Editing an antibody Fv against a TfoX C-terminal domain-containing protein

The target was a TfoX C-terminal domain-containing protein from Gammaproteobacteria: MGELSKLKGLGPKSEKALNEVGIKTRLQLQTIGAVGAYKRLMHSAGAKPSLNFLYAMVGALEERHWSEIAKVEKARLLMELEDSYRLDEIVGQEAIDCKPETKRED

The starting Fv, numbered sequentially along each chain, was: VH: QVQLVQSGAEVKKPGASVKVSCKASGYTFDDDDSNWVRQAPGQGLEWMGWIYPEKGLTDYAQKVQGRVTMTADTSTSTAYMDLRSLRSDDTAVYYCARSDEDGFFGVPDVWGQGTTVTVSS VL: DIVMTQTPLSLSVTPGQPASISCKSSQSDPLLALLLDVYWYLQKPGQPPQLLIYEDSYRASGVPDRFSGSGSGTDFTLKISRVEAEDVGIYYCMQRPGLPGTFGQGTKVEIK

The two are predicted to dock like this:
Amino acid sequence: MGELSKLKGLGPKSEKALNEVGIKTRLQLQTIGAVGAYKRLMHSAGAKPSLNFLYAMVGALEERHWSEIAKVEKARLLMELEDSYRLDEIVGQEAIDCKPETKRED
Amino acid sequence: QVQLVQSGAEVKKPGASVKVSCKASGYTFDDDDSNWVRQAPGQGLEWMGWIYPEKGLTDYAQKVQGRVTMTADTSTSTAYMDLRSLRSDDTAVYYCARSDEDGFFGVPDVWGQGTTVTVSS
Amino acid sequence: DIVMTQTPLSLSVTPGQPASISCKSSQSDPLLALLLDVYWYLQKPGQPPQLLIYEDSYRASGVPDRFSGSGSGTDFTLKISRVEAEDVGIYYCMQRPGLPGTFGQGTKVEIK
Repeated sequence: MGELSKLKGLGPKSEKALNEVGIKTRLQLQTIGAVGAYKRLMHSAGAKPSLNFLYAMVGALEERHWSEIAKVEKARLLMELEDSYRLDEIVGQEAIDCKPETKRED
Repeated sequence: QVQLVQSGAEVKKPGASVKVSCKASGYTFDDDDSNWVRQAPGQGLEWMGWIYPEKGLTDYAQKVQGRVTMTADTSTSTAYMDLRSLRSDDTAVYYCARSDEDGFFGVPDVWGQGTTVTVSS
Repeated sequence: DIVMTQTPLSLSVTPGQPASISCKSSQSDPLLALLLDVYWYLQKPGQPPQLLIYEDSYRASGVPDRFSGSGSGTDFTLKISRVEAEDVGIYYCMQRPGLPGTFGQGTKVEIK
């Protein structure tokens, strides 16, 4: 394959890691988003991705060097990541509240 | 083969400036970050800053407080570190190091041989 | 203002015995602590530093499997399962939670 490793800021090791979590194309990365991809990597059996990798994925999609992202977008990306975990909690909590474990209590 | 070859040792007086060069080969110099790290005698490693040659983007450690300028010449694949207003505590070995353009693993992985800068009156 | 603290600062090891080096980040924010990476470098006498471990636990090319890295949050460890004579030198951790990288103060490893 090799589509992702051709993006500026990503290489063969980054591509291998993303492939292992089901992300193989630029369109897939763009659709899932850098924060979504980062979360997949954090929860995979593989190595923990660095914060620089989050910046690199944003930069790869926007054709910017990762340091440009780190300098001006760090707070936004961290807030987006934190909000993503909060949303997971809310959706999980609503599922629990709306669907009891079982209707049959014999 | 990735290599970084640095300029030779320098002896300077306080108040002078020094410019260390780092010539790269075996990789696409424009696309990778060039870091500068120094080591005072008997001391640990101190990161000074880096440059991204394609766009001339730089970031510097606070300790060198506007005394440093890092530049790059993409036509010769050479990075430069210019340290001004030298003080005796700038005596150190100065290293350049490449960080490759692979965001998952991009850290200083290939180092130059070091350039000794001695600042004495 | 992040500080990387290494323990111990000096270590004398009998050849063939294990060694362990600790590195702790001063990062107090729980989310930023989850995002920390640690890298390990060895500086052999008279040589520039060389990368041993990247991304907490991956060995760099050519690094023997007696070296292993581990850790999470703010606490990281480099282990050498059996110290050999060529392992002598100063070991540095470096964290990279973005910019800039910060080195620990170093751990000198010697053979008894």

None of these binders was made or assayed, and all structures and binding effects are predictions.

In the first trial, the binder bearing VH T58R and VL L99F was predicted to engage the target about as tightly as the starting design, which remained the template. VH Thr58 had grazed target Lys71, whereas arginine found no steady partner. VL Leu99 had rested against target Trp66, which the larger phenylalanine only brushed.

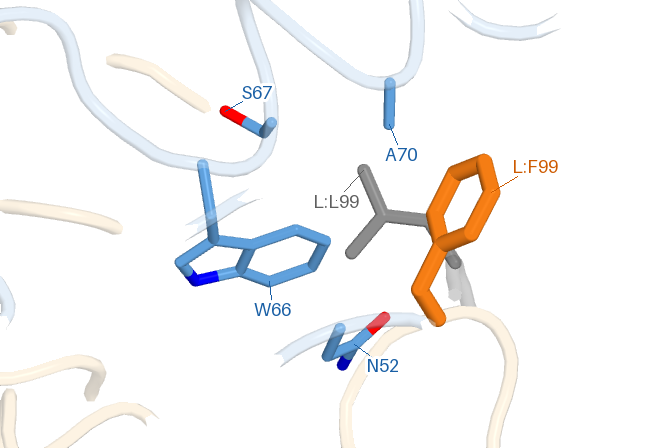
VL L99F near target Trp66 and Ala70, with the old side chain gray, the new one orange and target residues blue. Each close-up shows one of several predicted models, with close polar atoms joined by dashes; the discussion ignores those that don't recur across predictions.

Following VL D29H, predicted binding was about as strong as before. The CDR-L1 aspartate had no lasting target contact, and histidine only just reached target Glu82. The edit was not kept.

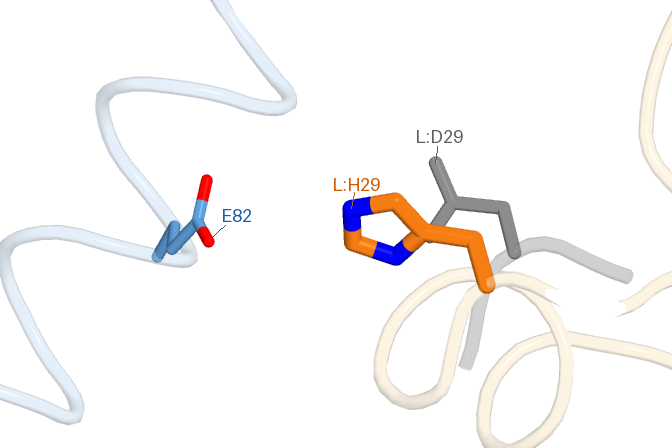
VL D29H beside target Glu82.

VH E101Y was expected to strengthen binding and entered the template. The CDR-H3 glutamate had lain against target Gly9, while tyrosine covered both Gly9 and Gly11. Glycines leave a loop's backbone exposed, and this surface may have suited a neutral side chain better than a carboxylate.

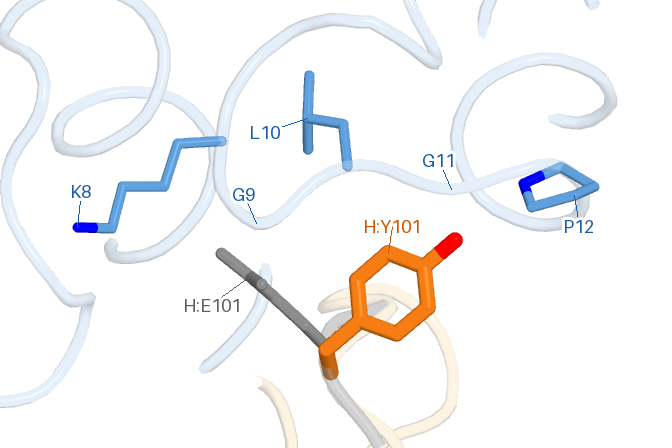
VH E101Y with the target loop from Lys8 to Pro12.

The variant with VL L31I, R96Q and L99P was judged better in modelled binding and became the template. Leu31 had touched target Leu81, Glu82 and Tyr85, of which isoleucine kept Glu82. Arg96 had hydrogen-bonded to target Ser50 and leaned on Asn52, whereas glutamine bonded to Asn52 directly. Pro99 preserved the leucine's contact with target Trp66. Pairing two amides may have helped, but no edit was tested alone.

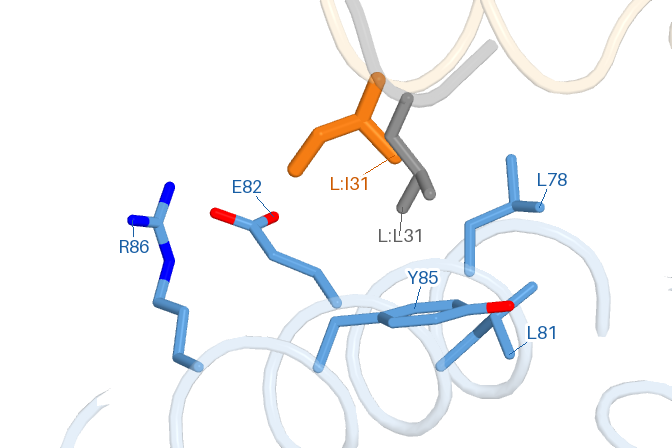
VL L31I with target Leu81, Glu82, Tyr85 and Arg86.

Relative to the template, VH Y101S gave an about equivalent binder in the prediction, and tyrosine stayed. In this template, Tyr101 lay against target Gly11 and bonded through its backbone to target Trp66, while serine only skimmed Gly9 and Trp66. The earlier gain may therefore have owed more to removing glutamate than to adding a ring.

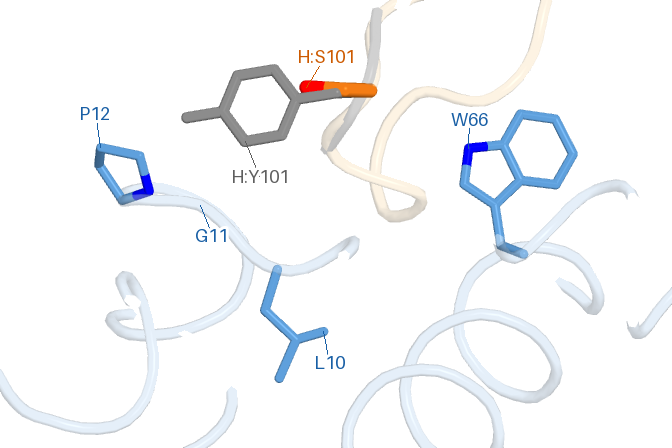
VH Y101S with target Gly11 and Trp66.

The binder bearing VH D100K and F105Y was predicted to engage the target more tightly, and both edits were carried forward. Position 100 made only glancing contact with target Trp66 before and after. Phe105 had rested on target Lys13, whereas Tyr105 bonded through its backbone to target Asn52. VH Tyr101 also settled against target Asn52, Phe53 and Ala56, suggesting that the pair helped by reseating CDR-H3.

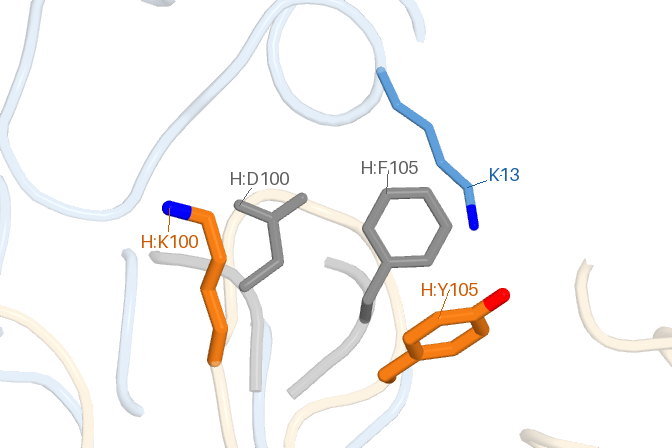
VH F105Y and D100K with target Lys13.

Following VL L36Q and Y39L, modelled binding was far weaker, and the pair was dropped. Position 36 kept its backbone hydrogen bond to target Lys48, but Leu39 lost the tyrosine's light contact with target Ser50 and Asn52. The binder shifted on the target, so one or both original side chains may have supported the shape of the binding site.

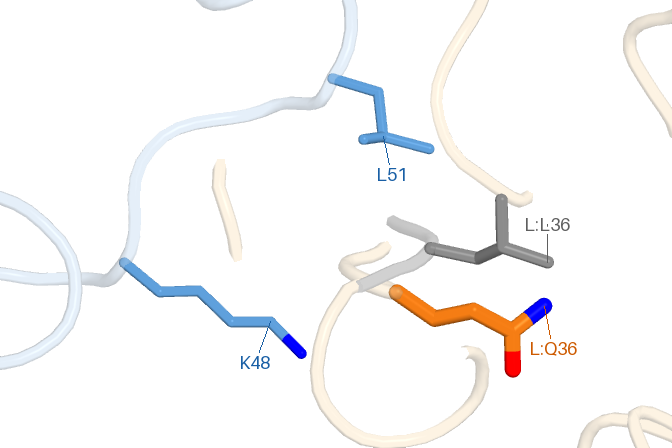
VL L36Q with target Lys48 and Leu51.

VH G103P with VL L36P was expected to weaken binding greatly and was also discarded. The backbones of VH Gly103 and VL Leu36 had hydrogen-bonded to target Lys13 and Lys48, respectively. Both bonds gave way to packing, with VH Pro103 against target Asn52, Phe53 and Ala56, and VL Pro36 against target Lys48 to Ser50. Proline lacks a backbone NH and restricts loop shape, and here it may also have displaced VH Tyr101, which lost target Asn52 and Phe53.

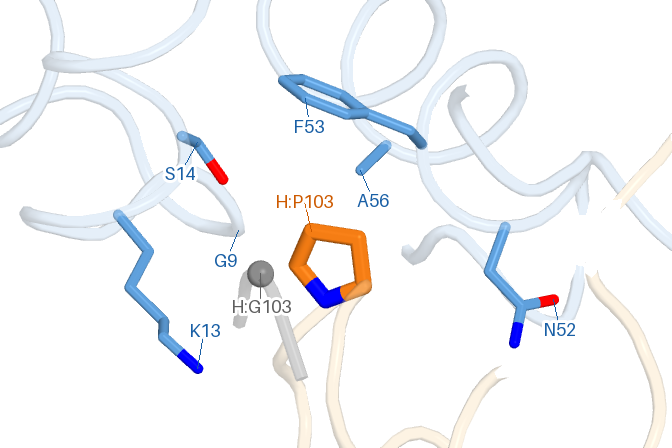
VH G103P with target Lys13, Asn52, Phe53 and Ala56.

The variant combining VH Y101F with VL L32Y and G98E was judged far worse in predicted binding and was set aside. VH Phe101 kept most of the tyrosine's partners, VL Tyr32 still met target Leu78, and VL Glu98 formed a salt bridge with target Lys74, which glycine had only grazed. However, the binder moved, and VH Lys55 lost its salt bridge to target Glu68. The new charge pair apparently could not offset the wider disturbance.

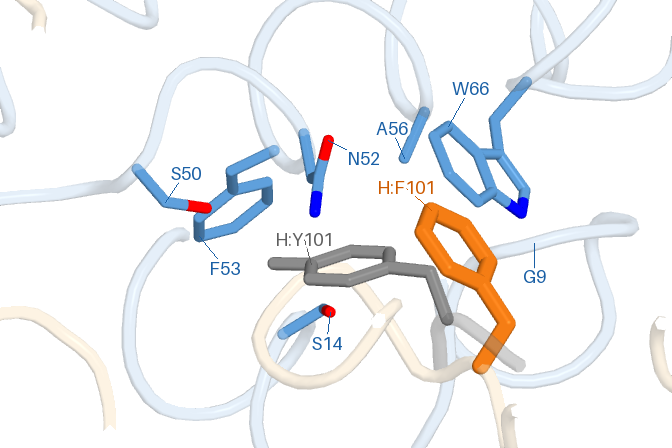
VH Y101F with target Gly9, Asn52, Phe53, Ala56 and Trp66.

Relative to the template, VH D102S with VL Y39T made a far poorer predicted binder and was rejected. VH Asp102 had lightly touched target Gly9 to Gly11 and Ser14, as VL Tyr39 had target Ser50 and Asn52. The variant could not be placed reliably on the target, and such faint contacts did not explain so large a loss.

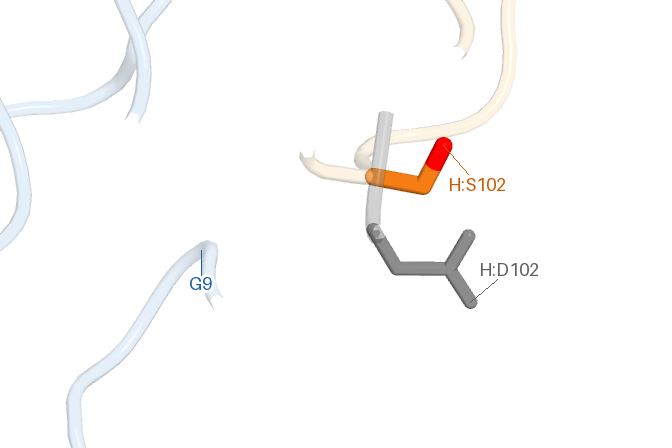
VH D102S beside target Gly9.

The binder bearing VL L32Y alone was predicted to hold the target about as tightly as the template, which was retained. Tyrosine kept the leucine's contact with target Leu78 and added packing and a hydrogen bond to target Glu82, perhaps merely replacing bonds to water. This edit was thus unlikely to be the sole cause of the earlier triple variant's loss.

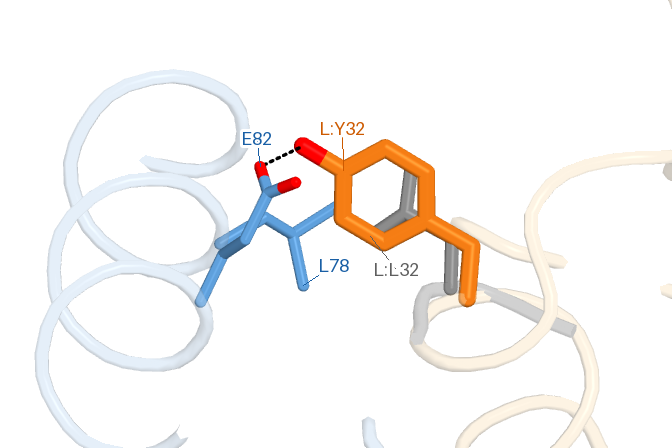
VL L32Y with target Leu78 and Glu82.

Following VH K55H, VH F104Y and VL G98Q, computed binding was far weaker, and none was kept. In the template, VH Lys55 paired with target Glu68, VH Phe104 lay along target Lys13, and VL Gly98 sat close to target Tyr55, Ala70 and Lys74. No trustworthy arrangement of the new complex emerged. Both variants that replaced VL Gly98 fared badly, hinting at a need for glycine, though each carried other edits.

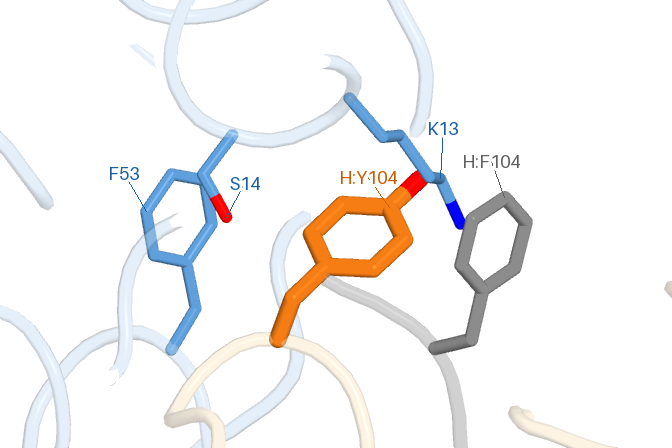
VH F104Y, laid onto the template's pose, with target Lys13, Ser14 and Phe53.

VH K55R was expected to leave binding essentially unchanged, so lysine stayed. Arginine preserved the salt bridge to target Glu68, suggesting that either positive side chain could serve.

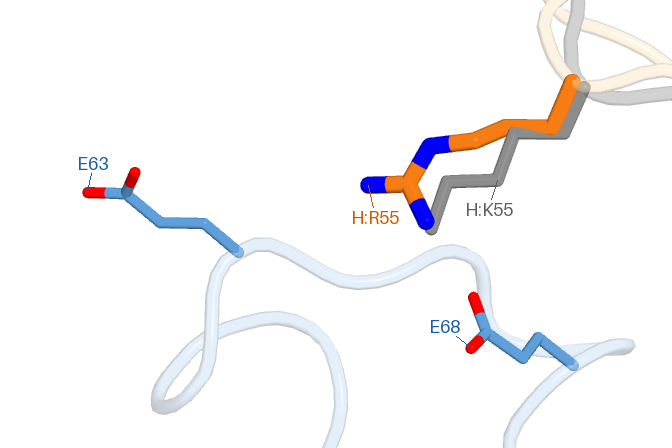
VH K55R with target Glu63 and Glu68.

The variant with VH G106Q and VL Y58M was judged far worse in modelled binding and was dropped. VL Met58 met target Ala47 as tyrosine had. VH Gln106 rested on target Trp66 but lost the glycine's backbone hydrogen bond to target Asn52, and the binder changed position. The loop may have lacked room for a side chain there, although the edits were not separated.

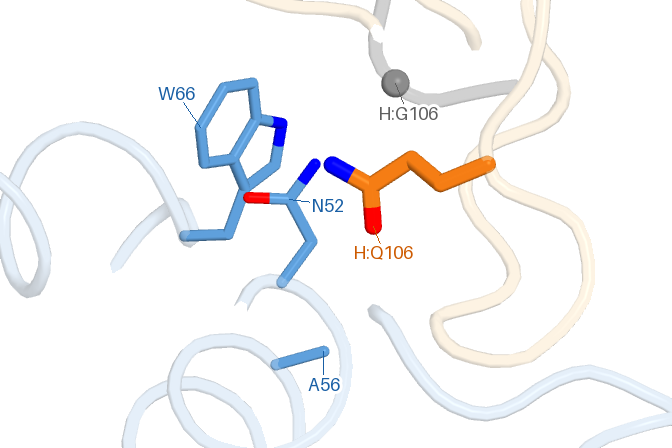
VH G106Q with target Asn52, Ala56 and Trp66.

Relative to the template, VL E55Y made a poorer predicted binder and was not adopted. Glutamate had fitted against target Ser50, whereas tyrosine merely brushed target Lys48. VH Tyr101 also lost its hold on target Asn52, Phe53 and Ala56, so the added bulk may have disturbed CDR-H3.

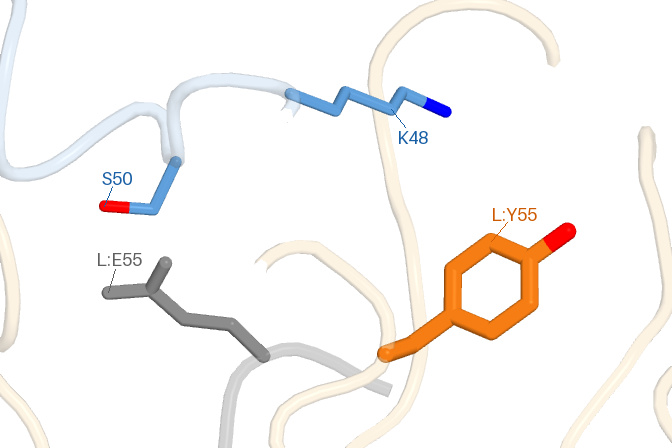
VL E55Y with target Lys48 and Ser50.

The binder bearing VL Y39D was predicted to engage the target far less tightly, and the template stood. Aspartate lost the tyrosine's slight contact with target Ser50 and Asn52, while VH Tyr101 left target Phe53 and VH Gly103 lost its bond to target Lys13. This single edit suggested that VL Tyr39 braced CDR-H3, consistent with the large losses in the variants carrying leucine or threonine there.

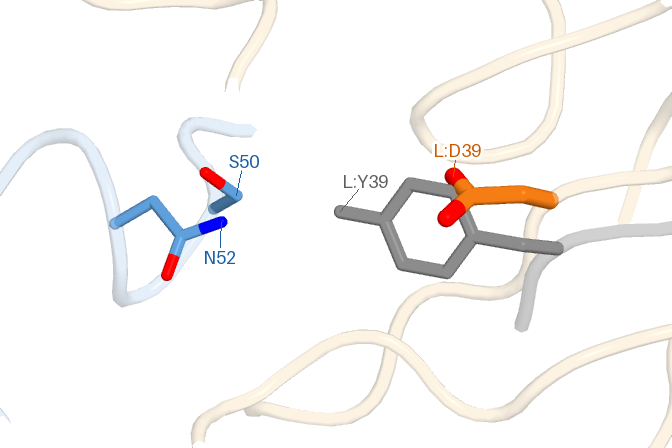
VL Y39D with target Ser50 and Asn52.

The best design was the template reached in the sixth trial, carrying VH D100K, E101Y and F105Y with VL L31I, R96Q and L99P. It was predicted to bind far better than the starting design, through a confidently modelled interface.

Its sequence was: VH: QVQLVQSGAEVKKPGASVKVSCKASGYTFDDDDSNWVRQAPGQGLEWMGWIYPEKGLTDYAQKVQGRVTMTADTSTSTAYMDLRSLRSDDTAVYYCARSKYDGFYGVPDVWGQGTTVTVSS VL: DIVMTQTPLSLSVTPGQPASISCKSSQSDPILALLLDVYWYLQKPGQPPQLLIYEDSYRASGVPDRFSGSGSGTDFTLKISRVEAEDVGIYYCMQQPGPPGTFGQGTKVEIK

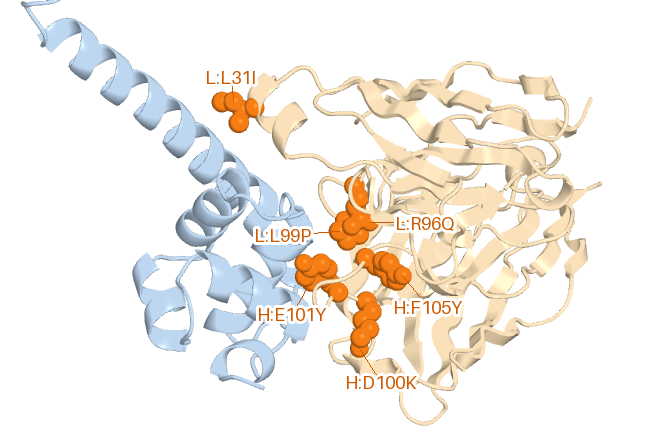
The final complex, with the target pale blue, the binder pale orange and side chains that differ from the start as orange spheres.

The predictions favored a binder that offered target Asn52 hydrogen bonds from an amide at VL 96 and the backbones of VH Tyr105 and Gly106, with a neutral residue at VH 101, here a tyrosine covering target Phe53, Ala56 and Trp66. Around this center, the favored design matched charges, with VL Asp37 and Asp56 at target Lys48 and lysine or arginine at VH 55 facing target Glu68. Hydrophobic side chains at VL 32 and 35 covered target Leu78, Tyr38 and Leu81.

The predictions also favored keeping VL Tyr39 and Glu55, despite their modest direct contacts. Less certainly, since the evidence came from combined edits, they argued against replacing the glycines at VH 103, VH 106 and VL 98 or putting proline at VL 36. An added contact offered little predicted benefit when it came at the cost of the binder's position or the seating of CDR-H3.